User: What surface does this nanobody cover on its target, a response regulator from Chitinophagaceae?

Target sequence, possibly a single domain: MNKILVVDDDLDILSLVKIMLTMNQFNVEAISRWEEIDTCMHHFKPDLVLLDVSLGDADGRDICKQMRRAEETADVPVILFSANAEMGKFINDCRAQAFIPKPFELSHLINTIKTYLN

Starting nanobody: QVQLVETGGGLVQAGGSLRLSCAASGNIFRLQYMGWFRQAPGKQRELVAAINEEELTIYADSVKGRFTISRDNTKGSVYLQMNSLKPEDTAVYYCAAIIEGPSGATKMYWGRGTQVTVSS

Here is the predicted structure of the unmutated complex.
Amino acid sequence: MNKILVVDDDLDILSLVKIMLTMNQFNVEAISRWEEIDTCMHHFKPDLVLLDVSLGDADGRDICKQMRRAEETADVPVILFSANAEMGKFINDCRAQAFIPKPFELSHLINTIKTYLN
Amino acid sequence: QVQLVETGGGLVQAGGSLRLSCAASGNIFRLQYMGWFRQAPGKQRELVAAINEEELTIYADSVKGRFTISRDNTKGSVYLQMNSLKPEDTAVYYCAAIIEGPSGATKMYWGRGTQVTVSS
């Protein structure tokens, strides 16, 4: 069962994604605070990360760049999501694999995740 | 506009039972998932159970075997049968729904919550 980490400070999005991915046979960890990412990466060892761009005083694009510099996380696929559609133009700068605009379709989210898993 | 209304909460002694009901009403295109979350004082809101259109269910480990979720797709209603209640089940229980709009985009909706208090 593939492990998905979801990071978003919007608790409605976390609750929605938790239900949807769990029902689709993923093992899901959902966190609302970017400060918890490092601990969660070590304990949960996700196969993919869904990462909101706007995380209070942090930017998901910068977090993605930092993941690429650390050997343990350098190859973990990252999908960014944001209500700002222009963020999709910048995924190559941080080496994210894909971008999903909010609001999103359930099937689009599931299919995009499956694209970047084995 | 979508509304979720919970009923069935209250005070019950340990070992007892309660049945929660929630009805979704308003301009609903497609009701994909319904479920129950709960929040005890000083704790984060946690998923209790959820059910999809095909009646596939998921449960928190702490309630497995004691709680049963079901839904009535024709009424847009979801139910939580809570048996063998423990004081640890004391919380506000929130109905939740994941609803697809005509564009295909999905959104989460919440009820106002109903108090469940389990006395020893």
């Amino acid at each position: 069962m593939n492990k998905i980490l979801v990071v978003d400070d919007d608790l409605d999005i976390l609750s929605l994604v938790k239900i949807m991915l769990t029902m689709n046979q993923f093992n899901v960890e959902a966190i609302s605070r970017w400060e918890e990412i490092d601990t969660c990466m070590h304990h949960f060892k996700p196969d993919l990360v869904l990462l909101d761009v706007s995380l209070g005083d942090a930017d998901g694009r910068d977090i993605c760049k930092q993941m690429r510099r650390a050997e343990e996380t350098a190859d973990v696929p990252v999908i960014l999501f944001s209500a700002n559609a222009e963020m999709g133009k910048f995924i190559n700068d941080c080496r994210a694999q894909a971008f999903i605009p909010k609001p999103f379709e359930l099937s689009h989210l599931i299919n995009t995740i499956k694209t970047y898993l084995n | 506009q979508v509304q979720l209304v919970e009923t069935g909460g209250g005070l019950v002694q340990a070992g007892g039972s309660l049945r929660l009901s929630c009805a979704a009403s308003g301009n609903i295109f497609r009701l994909q998932y319904m479920g129950w979350f709960r929040q005890a004082p000083g704790k984060q809101r946690e998923l209790v159970a959820a059910i999809n259109e095909e009646e596939l269910t998921i449960y928190a480990d702490s309630v497995k075997g004691r709680f049963t979720i079901s839904r009535d797709n024709t009424k847009g209603s979801v139910y939580l049968q809570m048996n063998s209640l423990k004081p640890e089940d004391t919380a506000v229980y929130y109905c939740a729904a994941i609803i697809e709009g005509p564009s295909g985009a999905t959104k989460m909706y919440w009820g106002r919550g109903t108090q469940v208090t389990v006395s020893s």

Reply: It covers a helical face running from target Asp12 to Asn24, including Leu16, Ile19 and Met23, and a neighbouring stretch from Pro103 to Leu106. Both the CDRs and the framework reach this surface. Numbering is sequential along each chain and follows no antibody scheme. All structures and outcomes here are computed, and none has been confirmed by experiment.

User: Taking the starting nanobody as the parent, what does Ala50→Met do in CDR2?

Reply: It is predicted to be severely damaging. Alanine rests against target Ile19, and methionine also reaches Met23. However, binder Tyr33 leaves Ile19, and framework Trp110 loses its hydrogen bond to target Asp12. The longer side chain may crowd the helix and shift the nanobody.

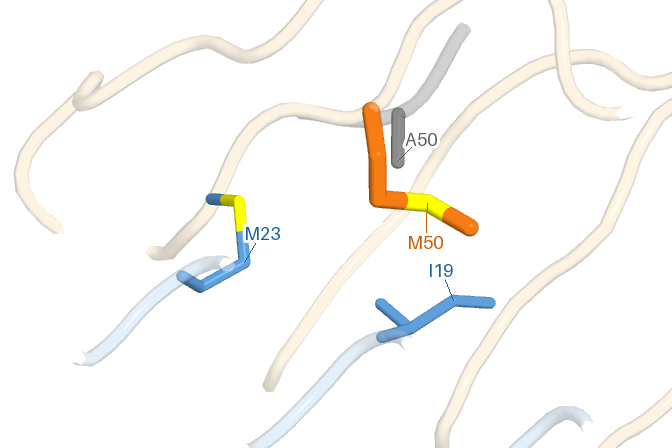
Ala50→Met beside target Ile19 and Met23, with the old side chain gray, the new one orange and target residues blue. Here and below, any dashes link polar atoms that lie close in one sampled model; the text counts only contacts that most of the models share.

User: What about Gly104→Arg in CDR3?

Reply: This is expected to reduce affinity. Glycine only grazes target Phe104 and Glu105, whereas arginine forms a salt bridge with Glu105. Binder Glu100 also ends up near that glutamate, so repulsion, or the loss of glycine's flexibility, may outweigh the new pairing.

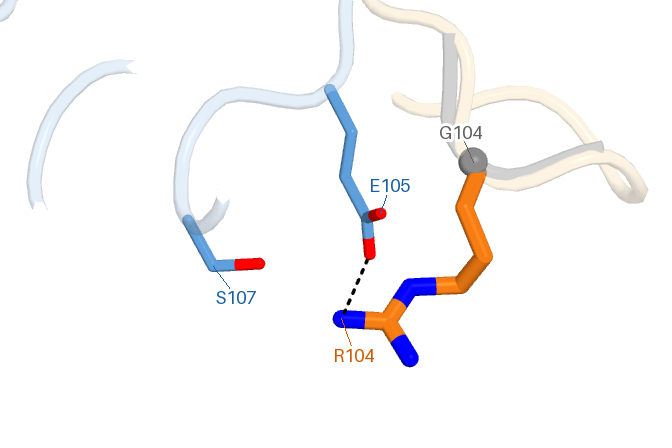
Gly104→Arg with target Glu105 and Ser107.

User: And Tyr33→Phe in CDR1?

Reply: Removing the hydroxyl is predicted to be highly damaging. Tyrosine lies against target Ile19, Met23 and Leu106, and phenylalanine trades Leu106 for Met20. Binder Thr106 also loses its hydrogen bonds to target Phe104. An aromatic ring alone seems insufficient to hold this arrangement.

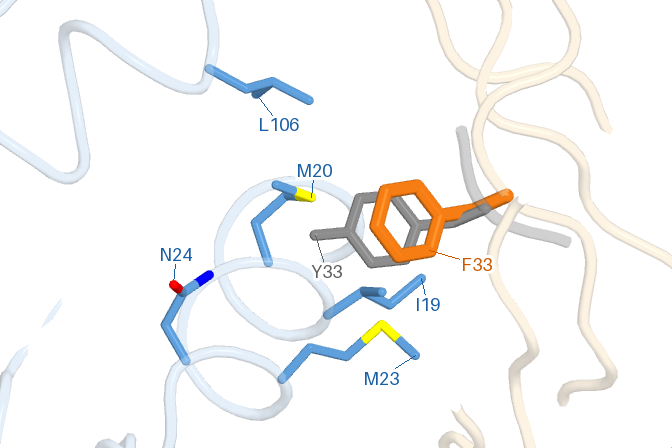
Tyr33→Phe among target Ile19, Met20, Met23, Asn24 and Leu106.

User: How does Ile51→Tyr + Thr57→Asp fare in CDR2?

Reply: The pair is predicted to be damaging. Both original residues merely brush target Met23, as does the tyrosine, while the aspartate makes no lasting contact. Other binder residues actually gain packing, so the contacts do not explain the result.

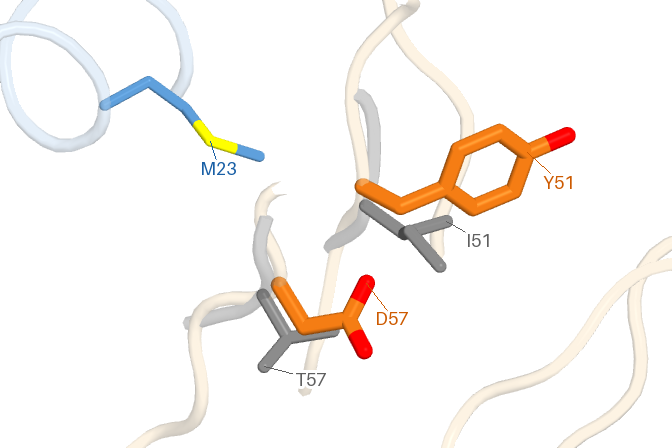
Ile51→Tyr + Thr57→Asp near target Met23.

User: What happens with Tyr33→Gln + Ser103→Tyr, in CDR1 and CDR3?

Reply: Affinity is expected to fall sharply. Glutamine keeps target Met23 but gives up Ile19 and Leu106, while binder position 103 only skims target Glu105 with either residue. Poorer coverage of the hydrophobic patch is a plausible cause, though the substitutions are not separated.

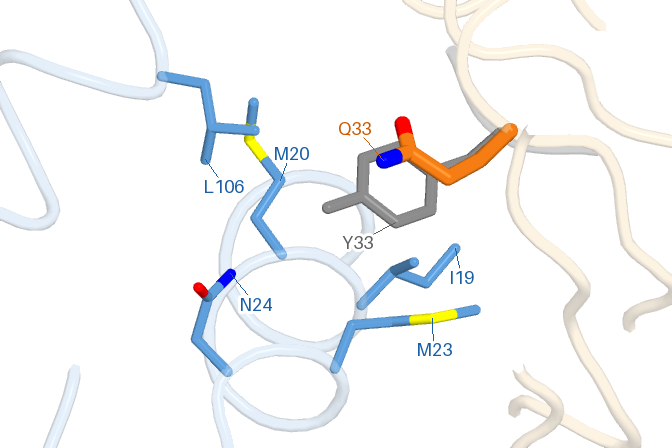
Tyr33→Gln with target Ile19, Met20, Met23, Asn24 and Leu106.

User: And Ile58→Leu + Gly104→Asn, in CDR2 and CDR3?

Reply: Together they are expected to reduce affinity. Leucine sits on target Thr22 and Met23 as isoleucine does, and asparagine presses against target Glu105. Binder Glu100 again approaches Glu105, and binder Ala50 and Trp110 lose some packing on the helix. The repulsion recalls the Gly104→Arg design, but either substitution could be responsible.

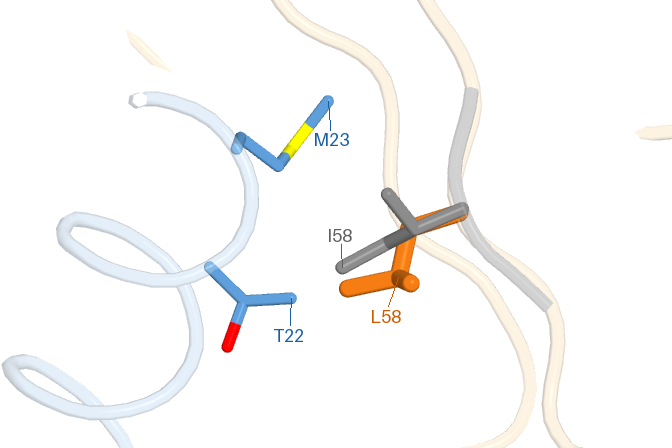
Ile58→Leu against target Thr22 and Met23.

User: What does Tyr33→Arg + Gly104→Ile do?

Reply: This design is predicted to be damaging. Of the tyrosine's partners on the target, arginine retains only Met23, and isoleucine makes just glancing contact with target Glu105. Binder Leu56 also slips off Met23. A charged group probably suits this nonpolar patch poorly, although replacing the glycine may contribute.

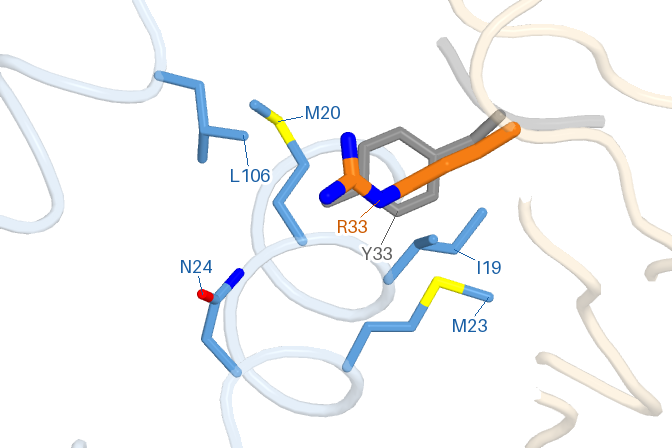
Tyr33→Arg with target Ile19, Met20, Met23, Asn24 and Leu106.

User: How about Thr106→Val in CDR3?

Reply: It is predicted to be advantageous, and this design becomes the parent. Threonine bonds to the backbone of target Phe104 through both its own backbone and its hydroxyl. Valine keeps the backbone bond and packs against target Leu16 and Phe104. In these hydrophobic surroundings, a methyl group appears to be worth more than the hydroxyl it replaces.

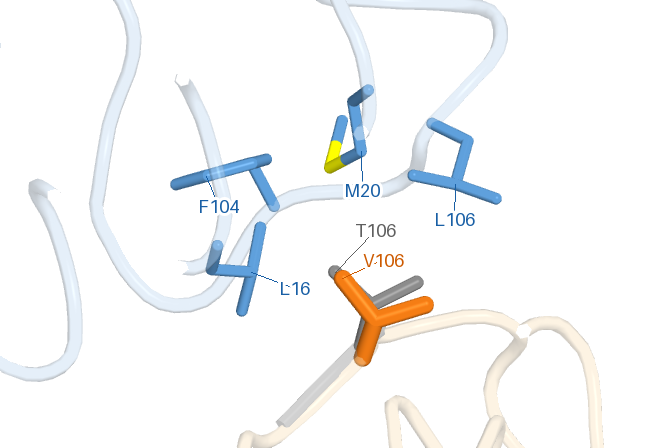
Thr106→Val among target Leu16, Met20, Phe104 and Leu106.

User: On that parent, what does Leu56→Asn do in CDR2?

Reply: The substitution is predicted to be tolerated, with no real change, so the parent stays. Leucine leans on target Met23 and asparagine hardly reaches it, which suggests that this contact contributes little.

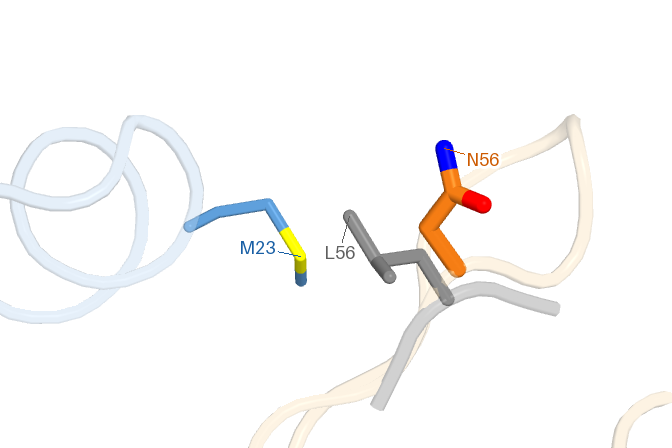
Leu56→Asn beside target Met23.

User: And Asn52→Asp, also in CDR2?

Reply: Affinity is expected to stay about the same. Both residues sit at the fringe of target Met23, so the charge probably has little to interact with. Binder Val106 picks up target Met20, but the parent is kept.

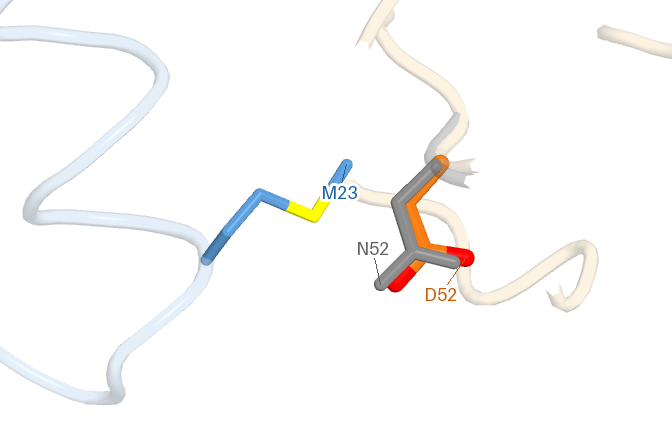
Asn52→Asp near target Met23.

User: What about Gln32→Leu + Ile98→Val, in CDR1 and CDR3?

Reply: The pair is expected to enhance affinity, and both join Val106 in the new parent. Binder position 32 remains barely in reach of target Leu106, and valine keeps isoleucine's contacts with target Leu16 and Ile19. Binder Leu47, Asn52 and Val106 gain packing on target Lys18, Met23 and Met20 respectively, while binder Ala50 leaves Ile19. The nanobody may settle better on the helix, but neither substitution can be credited alone.

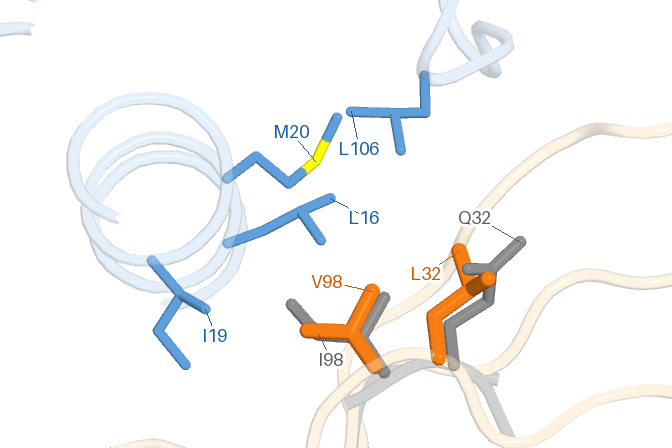
Gln32→Leu + Ile98→Val with target Leu16, Ile19, Met20 and Leu106.

User: What is the effect of Ser103→Asp in CDR3?

Reply: It is predicted to be tolerated and is not carried forward. Like serine, aspartate only skirts target Glu105, perhaps too loosely for repulsion to matter. Binder Tyr33 loses target Leu106 without evident cost.

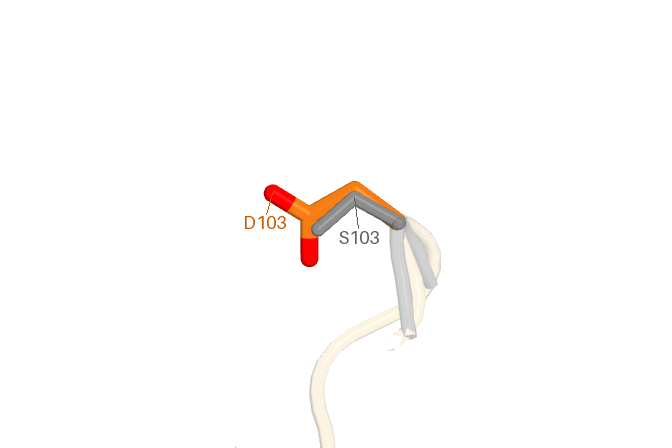
Ser103→Asp, with no target residue close enough to be drawn.

User: And Tyr33→Arg + Ile51→Leu?

Reply: This combination is expected to reduce affinity greatly. In the current parent, tyrosine covers target Ile19, Met20, Met23 and Leu106 and forms a hydrogen bond with Asn24. Arginine keeps only the methionines, and binder Leu47, Leu56 and Val98 lose contacts too. Binder position 51 remains peripheral, so losing the tyrosine is the likelier cause, although it is not isolated here.

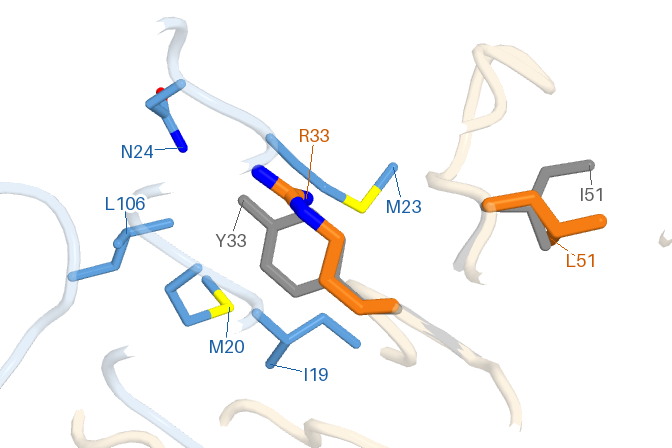
Tyr33→Arg + Ile51→Leu with target Ile19, Met20, Met23, Asn24 and Leu106.

User: How does Leu56→Met compare with the parent?

Reply: It is predicted to be tolerated, leaving the parent in place. Although hydrophobic like leucine, methionine makes only faint contact with target Met23, and that loosening again seems unimportant.

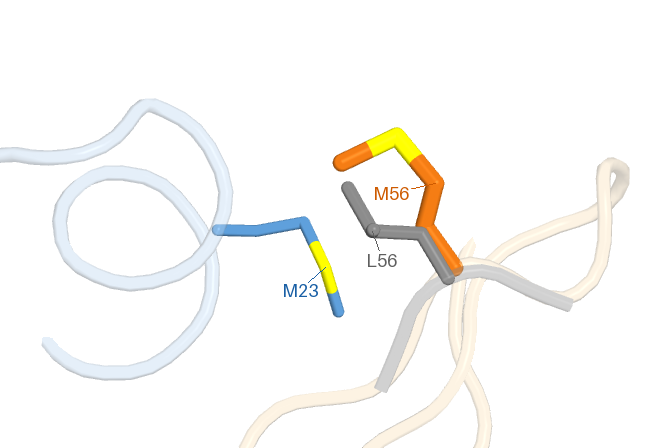
Leu56→Met beside target Met23.

User: What does Val106→Trp do?

Reply: Affinity is expected to be essentially unchanged, so valine stays. Tryptophan keeps target Leu16 and Phe104 and exchanges Met20 for Ile13 and Leu106. It bonds to the Phe104 backbone in place of valine's backbone-to-backbone link, while binder Ala105 leaves target Pro103. The site seems to accept a large hydrophobic group, with gains and losses cancelling.

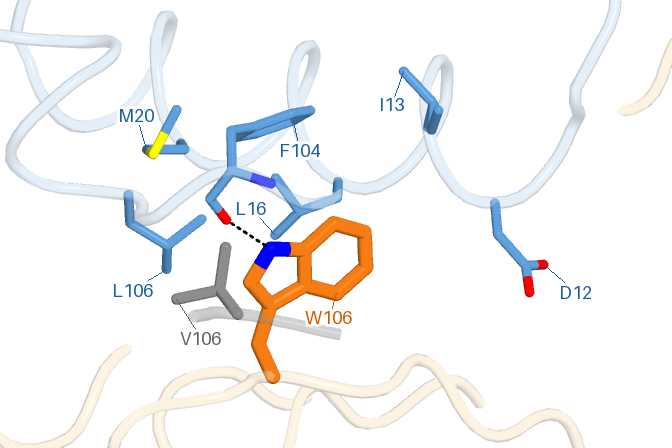
Val106→Trp among target Ile13, Leu16, Met20, Phe104 and Leu106.

User: And Met108→Ile in CDR3?

Reply: This is predicted to be advantageous and is carried into the parent. Methionine rests on target Ser15 and Leu16, and isoleucine keeps both while adding Asp12. Binder Ala50 also regains target Ile19. The stiffer, branched side chain may fit the helix more snugly.

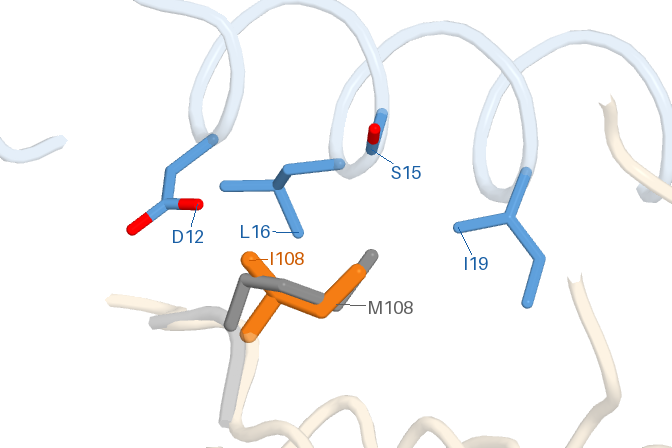
Met108→Ile against target Asp12, Ser15, Leu16 and Ile19.

User: What happens with Asn52→Lys?

Reply: It is predicted to be tolerated, with no net gain, so asparagine remains. Asparagine packs against target Met23 in this parent, whereas lysine scarcely meets it. Binder Leu47 and Ala50 gain contacts with target Thr22 and Met23 respectively, which may compensate.

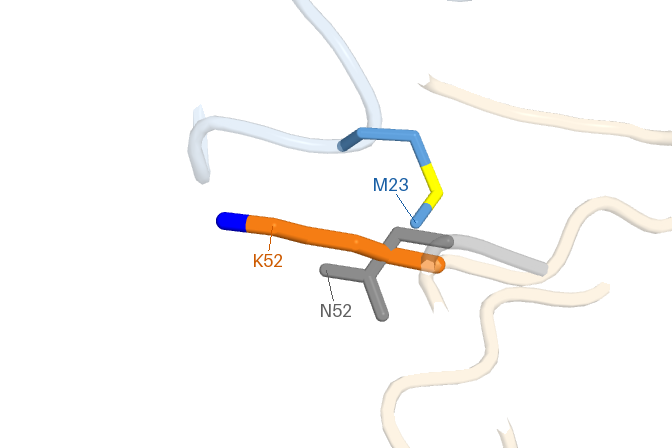
Asn52→Lys near target Met23.

User: How about Leu56→Gly?

Reply: No appreciable change in affinity is expected, and the parent is retained. Glycine gives up nearly all contact with target Met23. Together with the asparagine and methionine designs, this suggests that the leucine side chain is dispensable.

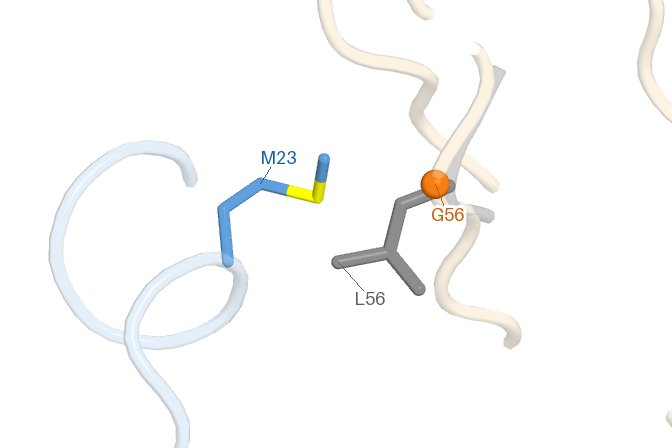
Leu56→Gly beside target Met23.

User: And Val106→Asp?

Reply: It is predicted to be damaging. Aspartate keeps the backbone bond to target Phe104 and gains packing and a hydrogen bond with target Leu106, but loses valine's packing on Leu16, Met20 and Phe104. Binder Tyr33 also loses its bond to target Asn24, and Val98 leaves target Ile19. Placing a charge among nonpolar side chains probably costs more than the new bond returns.

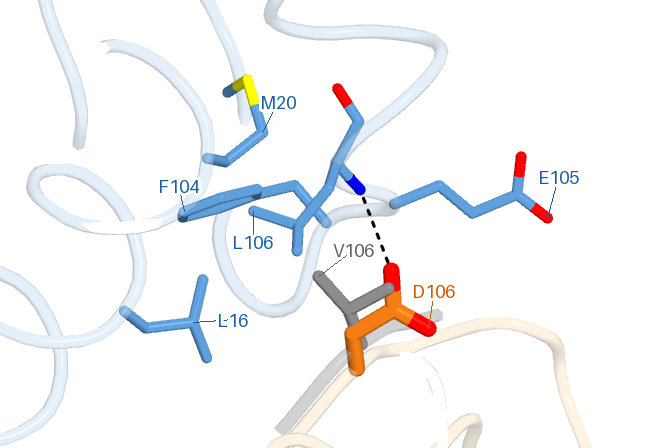
Val106→Asp with target Leu16, Met20, Phe104, Glu105 and Leu106.

User: Which design is best overall, and what does this target want from a binder?

Reply: The best carries Gln32→Leu + Ile98→Val + Thr106→Val + Met108→Ile. It is expected to enhance affinity greatly over the start, and its interface is predicted with confidence.

Final nanobody: QVQLVETGGGLVQAGGSLRLSCAASGNIFRLLYMGWFRQAPGKQRELVAAINEEELTIYADSVKGRFTISRDNTKGSVYLQMNSLKPEDTAVYYCAAVIEGPSGAVKIYWGRGTQVTVSS

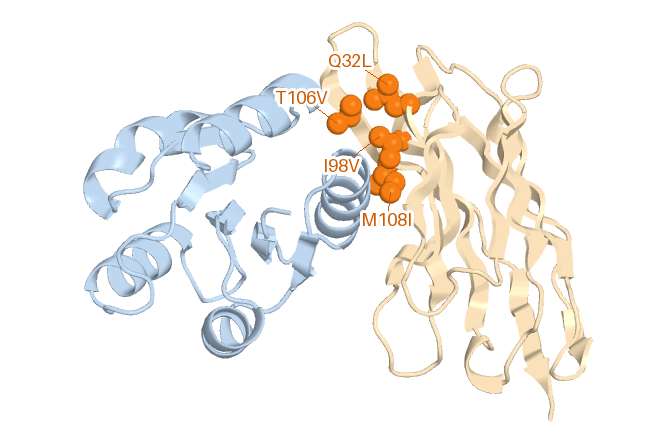
The whole final complex, with the target pale blue, the binder pale orange and side chains that differ from the start as orange spheres.

The predictions favor hydrophobic side chains from CDR3 around target Leu16. Binder position 106 does well with valine, or comparably with tryptophan, against target Leu16 and Phe104, and position 108 with isoleucine along target Asp12, Ser15 and Leu16. Binder Val98 covers target Leu16 and Ile19, though its benefit appears only together with Leu32. They also favor keeping binder Tyr33, which lies on target Met20 and Met23 and bonds to Asn24, and a small residue at binder position 50 over target Ile19. Framework Phe37, Leu47 and Trp110 complete the contact with the helix but are never varied.

Binder positions 52 and 56 accept varied side chains, and 103 accepts aspartate. The predictions argue against replacing Tyr33 or Gly104 of the binder, or placing methionine at its position 50 or aspartate at 106. On this largely nonpolar surface, they favor well-fitted hydrophobic packing over an added salt bridge or hydrogen bond.